The target is the putative MADS domain transcription factor GGM2, from Gnetidae.

Target sequence: MGRGKIEMKKIENTNNRQVTFSKRRNGLMKKAQELAVLCDAEVGLIIFSSTGKLFQYCNTSMSQVLEKYHKSPGVDHWDIELQIMGQELIKERRENEKLRSKLRYMMGEDIGELKIAQLEKLEHDLESALRLVRRKKDHAWDYQRTILLKKVKLQYALHEQMSRQLPMEVLAKAEEEARQILASTAEEEARQNMTFSFLPNASTQYARIA

Starting minibinder sequence: RRRRSRTFREELEALLELAIANFNLDEEADQVFLFVFDPNGGPYVFSLELDDDGKARVSASNNFEFLLEALSFFR

Structure prediction before any mutation:
């Protein structure tokens, strides 16, 4: 059996995928309509997207097409389809078991059954995956550390600025308030409350290191 | 309205090739089901699925699972 080569081209971003999918879907529906007209056929087309959306076309009624299929003199269709479904189910169960076994091996389960070559491949795969996880974890940790260091640096800068400015501001305000008095204390407290809102909750960050 | 020289089989194959090409371009694997009743035969039911090599292909002998899904969705 001959088979044509199919070139796959992955669409790199989501916006291009969505627009291209809509155009391709509409092209499929148009072609189905052409088949129905040119060949005097009843055509039903159901497209199920990976996002769970349903699109359909039918030149008559989808219910009638599905009922006609269900009632067709295809008793042999049902028997053949049951046989094919049985084979597909067996194939799917075997594939599922292969995937489950691979998952168990990656979790360190049932590895006593593996030969040395399989153990070496598994070790290599796990080391590669671990390196990727560690790199991502280190990057995320470094980002959090950078944010914390910026907040600490800001706090030190504010503290140093207040230490330098307070003697001079205090002297100037003390002289002016010696003449006036009253109003100053409540506003100083409000200013300090804004400063304390910059710090994150440190206990949450330490809890996430495990 | 002008008849083309293409037969039902040729038009059906063109539709299936277009569906295969579109399915291969979108790795978020869509399910495509096509019901066709021609005047002299049918029904024909096709579905697209990925083979073991990750390429889309059309199955002309559709499984019972496809029928149940389609019936339950419209019933």
């Amino acid at each position: 059996m001959g088979r044509g080569k199919i070139e796959m081209k992955k669409i790199e971003n989501t916006n291009n995928r969505q627009v291209t999918f809509s155009k391709r879907r509409n092209g499929l529906m148009k072609k189905a309509q052409e088949l129905a007209v040119l060949c005097d056929a009843e055509v039903g087309l159901i497209i199920f997207s990976s996002t769970g959306k349903l699109f359909q076309y039918c030149n008559t009624s989808m219910s009638q097409v599905l009922e006609k299929y269900h009632k067709s003199p295809g008793v042999d269709h049902w028997d053949i389809e049951l046989q094919i479904m049985g084979q597909e189910l067996i194939k799917e169960r075997r594939e599922n078991e292969k995937l489950r076994s691979k998952l168990r091996y990656m979790m360190g389960e049932d590895i006593g059954e593996l030969k040395i070559a399989q153990l070496e491949k598994l070790e290599h795969d796990l080391e590669s995956a671990l390196r990727l996880v560690r790199r991502k974890k280190d990057h995320a940790w470094d980002y959090q550390r950078t944010i914390l260091l910026k907040k600490v640096k800001l706090q030190y800068a504010l503290h140093e600025q207040m230490s330098r400015q307070l003697p001079m501001e205090v002297l100037a305000k003390a002289e002016e308030e010696a003449r006036q008095i009253l109003a100053s204390t409540a506003e100083e407290e409000a200013r300090q409350n804004m400063t304390f809102s910059f710090l994150p909750n440190a206990s949450t960050q330490y809890a996430r290191i495990a | 309205r002008r008849r083309r020289s293409r037969t039902f089989r040729e038009e059906l194959e063109a539709l299936l090739e277009l569906a295969i090409a579109n399915f291969n371009l979108d790795e978020e694997a869509d399910q495509v089901f096509l019901f066709v009743f021609d005047p002299n035969g049918g029904p024909y039911v096709f579905s697209l699925e990925l083979d073991d090599d990750g390429k889309a292909r059309v199955s002309a002998s559709n499984n019972f699972e496809f029928l149940l899904e389609a019936l339950s969705f419209f019933r």

Every structure and binding outcome here comes from computation, not from measurement.

Step 1 is Q31→W, in the binder's first strand. The starting design has no reliable placement on the target, so Q31 has no known partners. The predicted call on Q31→W: no difference. Tryptophan offers a broad aromatic surface, but the binder still does not settle anywhere, and the starting design remains the running best.

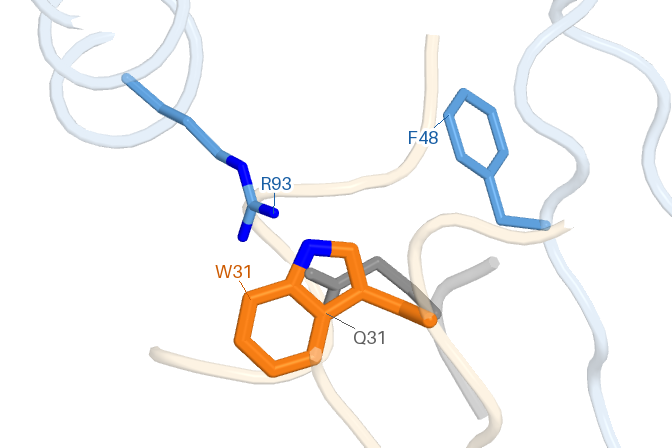
Q31→W near target F48 and R93, with the old side chain in gray, the new one in orange and target residues in blue. Dashes in these pictures mark polar contacts in a single prediction; the text goes by what most predictions agree on, which may be fewer bonds.

Step 2 is E65→L, in the binder's second helix, again with no contacts to go on. Per the prediction, the swap appears to be neutral. Trading a negative charge for a hydrophobic side chain here leaves the placement just as uncertain, and the swap is not kept.

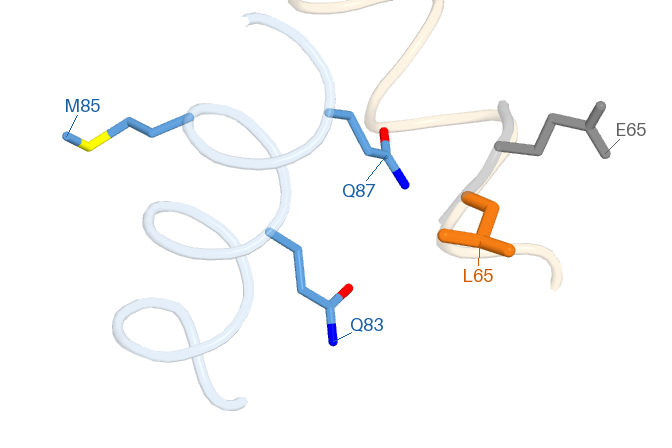
E65→L, shown with target Q83, M85 and Q87.

Step 3, V36→H, changes a first-strand valine whose partners are likewise undefined. For binding to the target, V36→H is predicted to be detrimental. Neither version docks convincingly, so contacts cannot explain the loss. Valine favors strands and is less polar than histidine, and either property may matter. V36 stays.

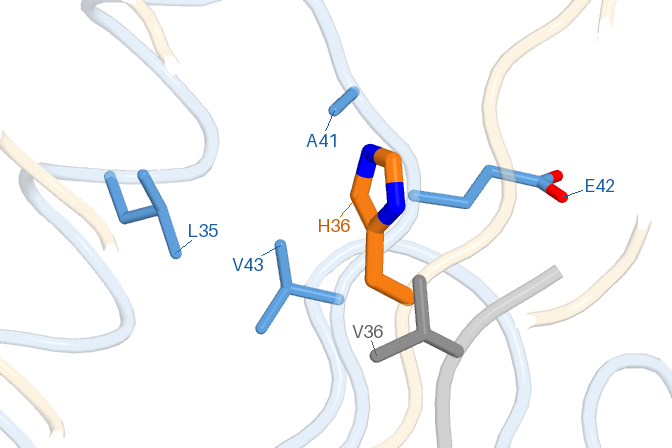
V36→H, shown with target L35, A41, E42 and V43.

Step 4 is F37→L, next along the same strand, where the ring has no assignable contacts. With F37→L in place, predicted binding is about the same as for the running best. The smaller hydrophobic side chain brings no clearer picture of the complex, and F37 is retained.

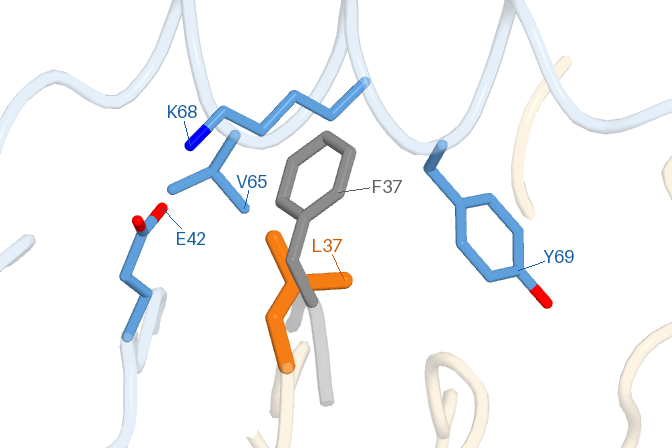
F37→L, shown with target E42, V65, K68 and Y69.

Step 5 is V45→F, in the binder's second strand, where valine has no established partner. The V45→F variant probably binds better, according to the model. The binder now takes up a defined position, with F45 resting against target Y69. A phenyl ring reaches farther than valine, and its fit against another aromatic ring plausibly anchors the complex. This becomes the running best.

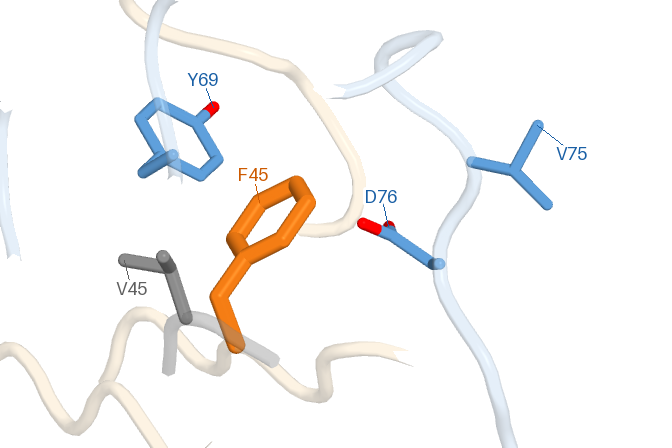
V45→F, shown with target Y69, V75 and D76.

Step 6 combines F35→L and L71→I. In the first strand, F35 makes a main-chain hydrogen bond with target G44 and lies against target G44, I46, V65, L66 and Y69. The binder's loop residue L71 touches target L66. The predicted call on the pair: no difference.

L35 keeps the hydrogen bond and the packing with target V65, L66 and Y69, while I71 has no lasting contact. As the binder shifts, its D26 meets target F21, its E27 forms a salt bridge with target R17, and its F37 reaches target E42. These gains may offset the lost packing. Neither swap is kept.

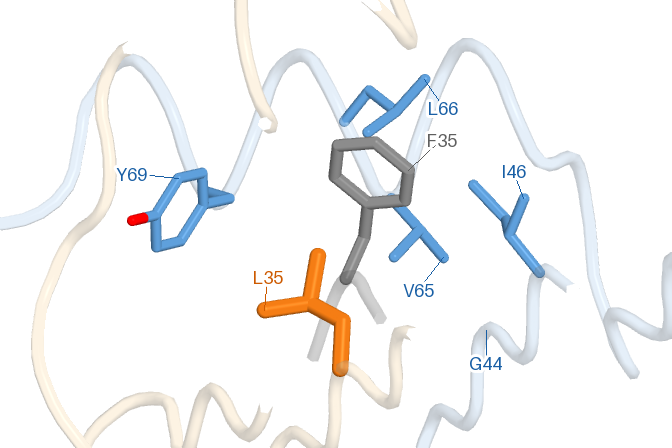
F35→L, shown with target G44, I46, V65, L66 and Y69.

Step 7 is L15→T, in the binder's first helix, where leucine sits against L28, K31 and A32 of a target helix. Per the model, the swap appears to be neutral. The binder moves, and the shorter, more polar threonine touches only target K31. The contacts do not explain why that loss is tolerated. L15 stays.

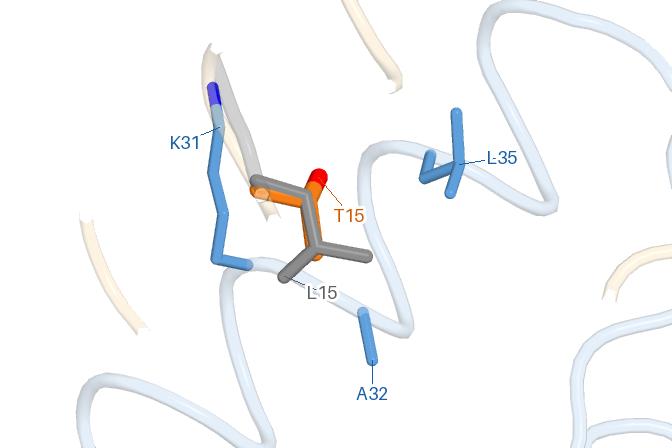
L15→T, shown with target K31, A32 and L35.

Step 8, F74→L, alters the binder's tail, where the ring contacts target L54, Q56, M62 and L66. For binding, F74→L is predicted to be neutral. Leucine holds on to target M62 alone. Elsewhere, binder R9 gains a salt bridge with target E81, and binder Q31 and F64 meet target F48 and H70 respectively, perhaps making up the difference. The swap is set aside.

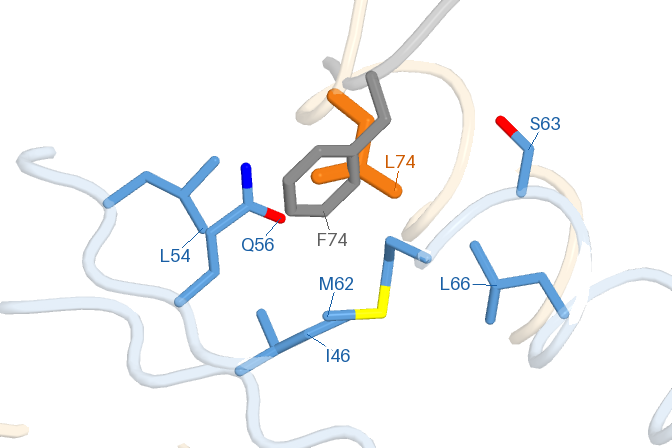
F74→L, shown with target L54, Q56, M62 and L66.

Step 9 is E13→S, at a first-helix glutamate that only grazes target M85. With E13→S in place, computed binding is about the same as for the running best. Serine finds no regular partner, and a shift brings binder F37 against target E42. The glutamate was probably contributing little. The running best is unchanged.

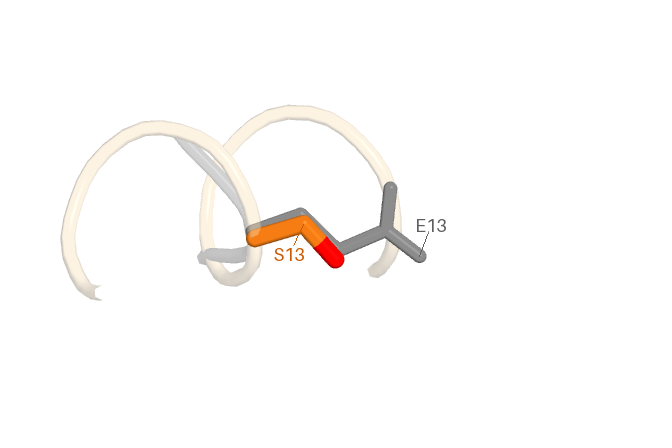
E13→S, with no target residue near enough to draw.

Step 10 pairs I20→L in the first helix with D53→E in a loop. I20 has no consistent contact, and D53 just brushes target R3. The double variant probably binds about equally well, by the prediction.

L20 now lies against target L89 and I90 and makes a backbone hydrogen bond to target R93, while E53 has no stable partner. Other contacts appear too, including a salt bridge from binder R9 to target E81. Added contacts do not guarantee a better prediction, and neither swap is carried forward.

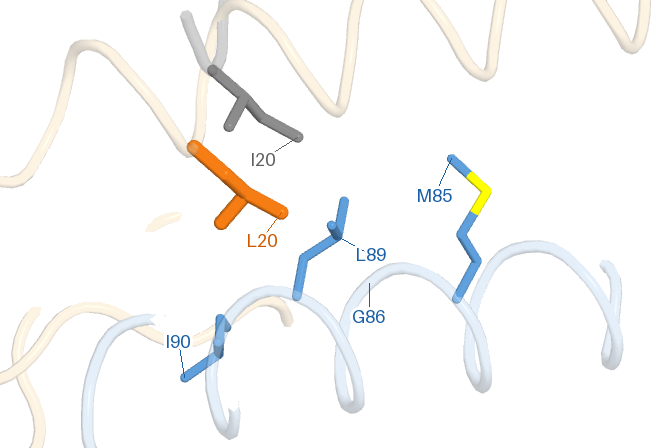
I20→L, shown with target M85, G86, L89 and I90.

Step 11 is D38→P, in the loop just after the first strand, where aspartate makes no sustained contact. The predicted call on D38→P: better. Proline only skims target A41, while neighboring binder F37 leaves target Y69 and settles against target E42. Proline restricts the backbone and may steady the end of the strand. Removing a negative charge near the target's acidic D40 and E42 could also help. P38 joins F45 in the running best.

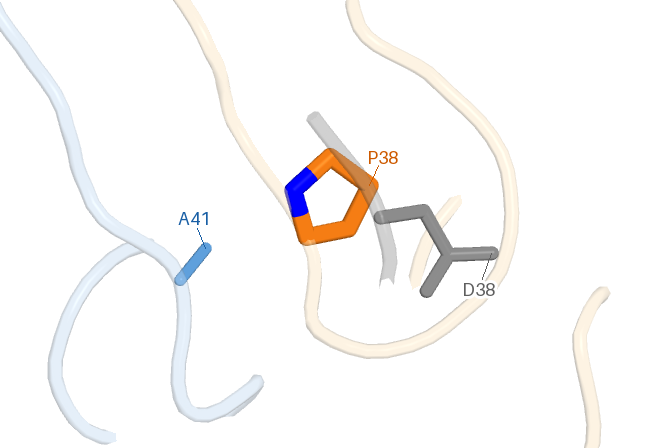
D38→P, shown with target A41.

Step 12 is F45→K. In the running best, F45 nestles among target Y69, S72 and W78. Per the prediction, the swap appears to compromise binding. Lysine keeps only target Y69. The binder shifts so that its F37, P43 and Y44 touch target Y69, S72 and W78 respectively, but this does not compensate. Since phenylalanine outperforms both valine and lysine, the patch seems to prefer a large, uncharged ring. F45 stays.

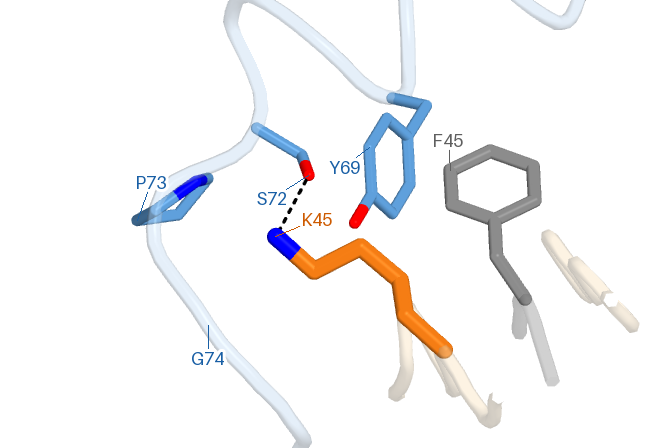
F45→K, shown with target Y69, S72, P73 and G74.

Step 13 makes L18→Q and F23→V, both in the first helix. L18 leans on target L28 and K31, whereas F23 has no persistent target contact. For binding, the pair is predicted to be detrimental.

Q18 loses target L28, V23 remains unengaged, and in the shifted complex binder F45 loses target W78. A polar amide probably suits the target leucine poorly, but shrinking F23 could also disturb the binder's own fold, so the cause cannot be assigned to either swap. Both are dropped.

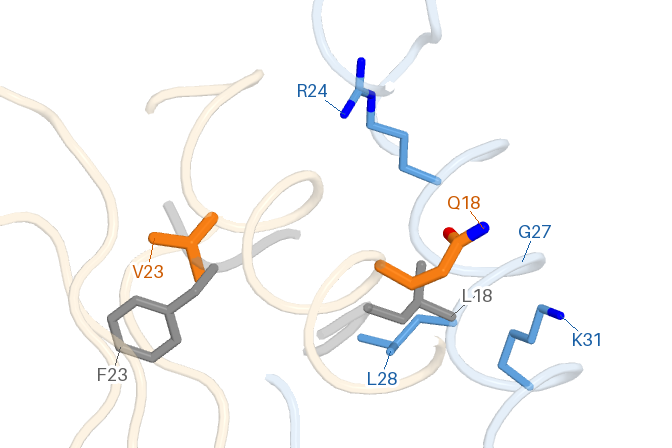
L18→Q and F23→V, shown with target R24, G27, L28 and K31.

Step 14 is N22→Y, at a first-helix asparagine that touches target R24 and hydrogen-bonds to its backbone. With N22→Y in place, modelled binding is about the same as for the running best.

Tyrosine spreads across target F21, R24, R25, L28 and I47, but the hydrogen bond disappears. Binder L25 and D26 gain packing nearby, while binder L18 loses target L28 and binder E28 loses target F21. The large ring seems to trade some interactions for others, and it is not kept.

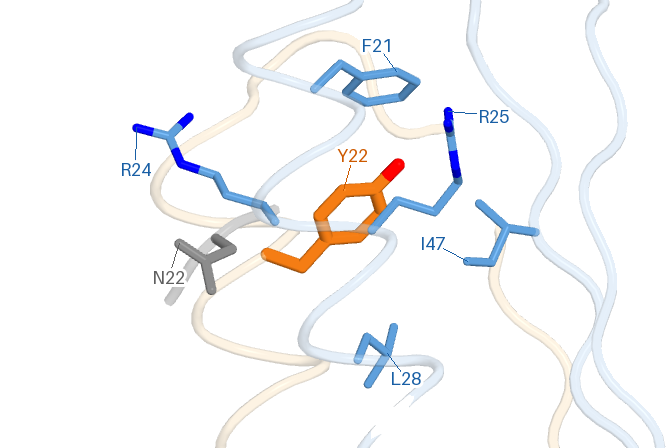
N22→Y, shown with target F21, R24, R25, L28 and I47.

Step 15 combines A29→F and Q31→R. From the loop before the first strand, A29 lightly touches target F21, I47, F48 and S49. Q31 pairs its backbone with target F48, rests against that residue and hydrogen-bonds to target Q83. The double variant is predicted to bind far better.

F29 fits against target F21, R24, R25 and I47, and R31 keeps the same contacts as glutamine. The binder shifts, its D26 gaining packing and a salt bridge with target R24, and its V36 meeting target V43. The ring plausibly fills space that alanine left open, among hydrophobic side chains and the nonpolar stems of the arginines. Neither swap is tested alone, however, so the credit belongs to the pair. Both enter the running best.

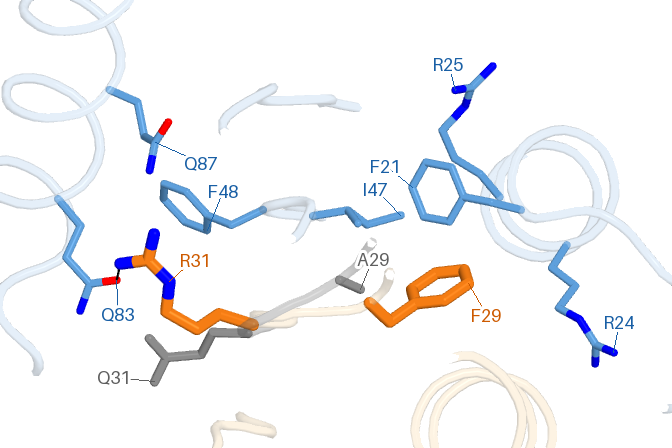
A29→F and Q31→R, shown with target F21, R24, R25, I47, F48 and Q83.

Step 16 makes the loop swaps T7→R and E28→G. T7 grazes target C39. E28 lies against target F21, pairs its backbone with target S50 and hydrogen-bonds to target T51. The predicted call on these swaps: no difference.

R7 only brushes target L38 and C39. G28 gives up target F21 and T51 but still bonds to target S50, which requires no side chain. The binder shifts and its D26 loses the salt bridge to target R24. Meanwhile, target K31 gains a salt bridge with binder E11 and is relieved of the nearby positive charge of binder R6. These changes may cancel, and the running best stands.

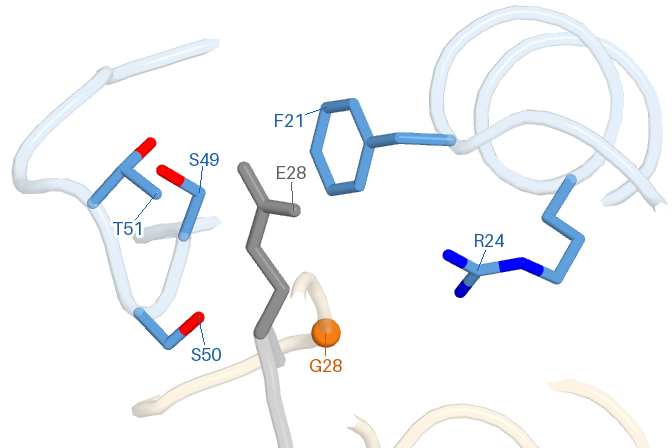
E28→G, shown with target F21, R24, S49, S50 and T51.

Step 17 tries E28→G with N62→K. E28 starts with the same contacts as before, and the binder's loop residue N62 scarcely reaches target G74. Per the model, this combination appears to compromise binding.

G28 keeps its backbone pairing with target S50. K62 hydrogen-bonds to the backbone of target Y69, H70 and S72, and the binder's first helix gains contacts. Yet the shift separates binder D26 and F29 from target R24, which may outweigh those gains. The contrast with step 16 casts suspicion on N62→K, although T7→R could have masked a cost of the glycine. Neither swap is kept.

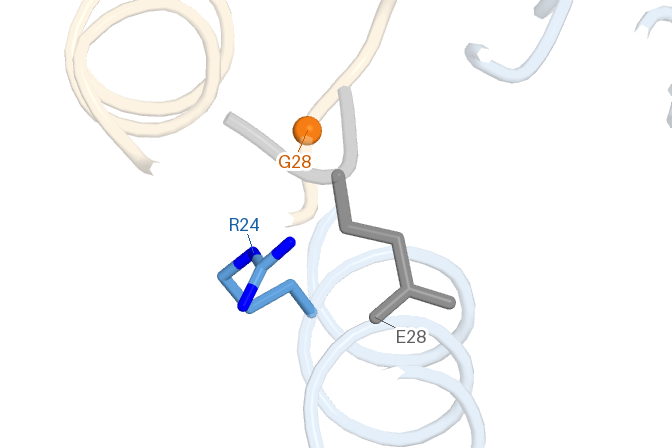
E28→G, shown with target R24.

Step 18 is L25→V, at the end of the first helix, where leucine makes only glancing contact with target R24. For binding, L25→V is predicted to be neutral. Valine touches that arginine just as lightly, and a shift parts binder V36 from target V43. Position 25 seems peripheral, and L25 stays.

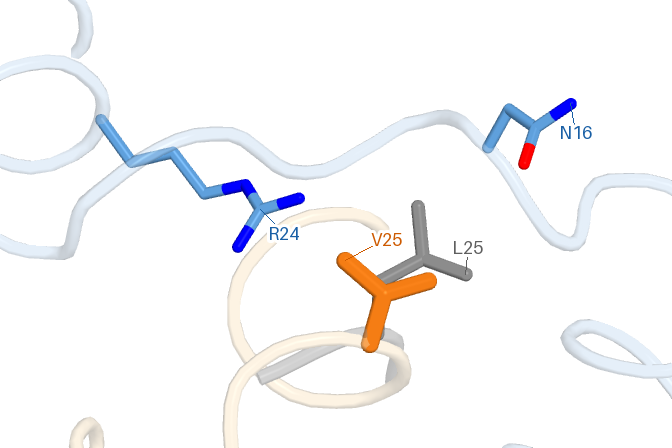
L25→V, shown with target N16 and R24.

The overall best is the design from step 15, carrying A29→F, Q31→R, D38→P and V45→F. It is predicted to bind far better than the start, and its interface is modelled with confidence.

Final sequence: RRRRSRTFREELEALLELAIANFNLDEEFDRVFLFVFPPNGGPYFFSLELDDDGKARVSASNNFEFLLEALSFFR

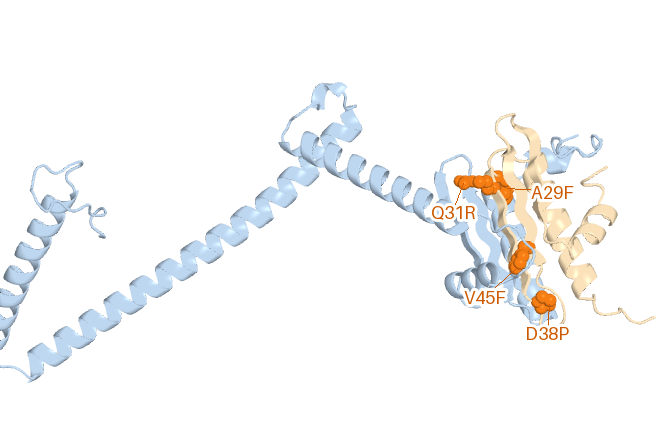
The whole final complex, with the target in pale blue, the binder in pale orange and the side chains that differ from the start as orange spheres.

The predictions favor a binder that lays a strand alongside the target's strand. Binder D30, R31, F33, F35 and F37 make backbone hydrogen bonds along target E42 to F48, and binder E28 extends the pairing to target S50. Hydrophobic side chains at binder positions 33 to 37 supply packing, and proline is preferred to aspartate just beyond, at 38.

Aromatic rings flank this pairing. Phenylalanine at binder position 45 suits target Y69 and W78. Phenylalanine at 29, favored together with arginine at 31, covers target F21, R24, R25 and I47, while an acidic residue at binder position 26 complements target R24. The binder's first helix adds a hydrophobic face, with F8, L15, L18 and A19 meeting the target helix from L28 to C39.

The predictions argue against lysine at binder position 45 and histidine at 36. Less certainly, because they come from paired swaps, they also disfavor glutamine at 18 with valine at 23, and glycine at 28 with lysine at 62. The swaps tried at binder positions 13, 15, 25 and 74 change little. New contacts are best judged alongside what they displace, particularly around the binder's F29 and F45.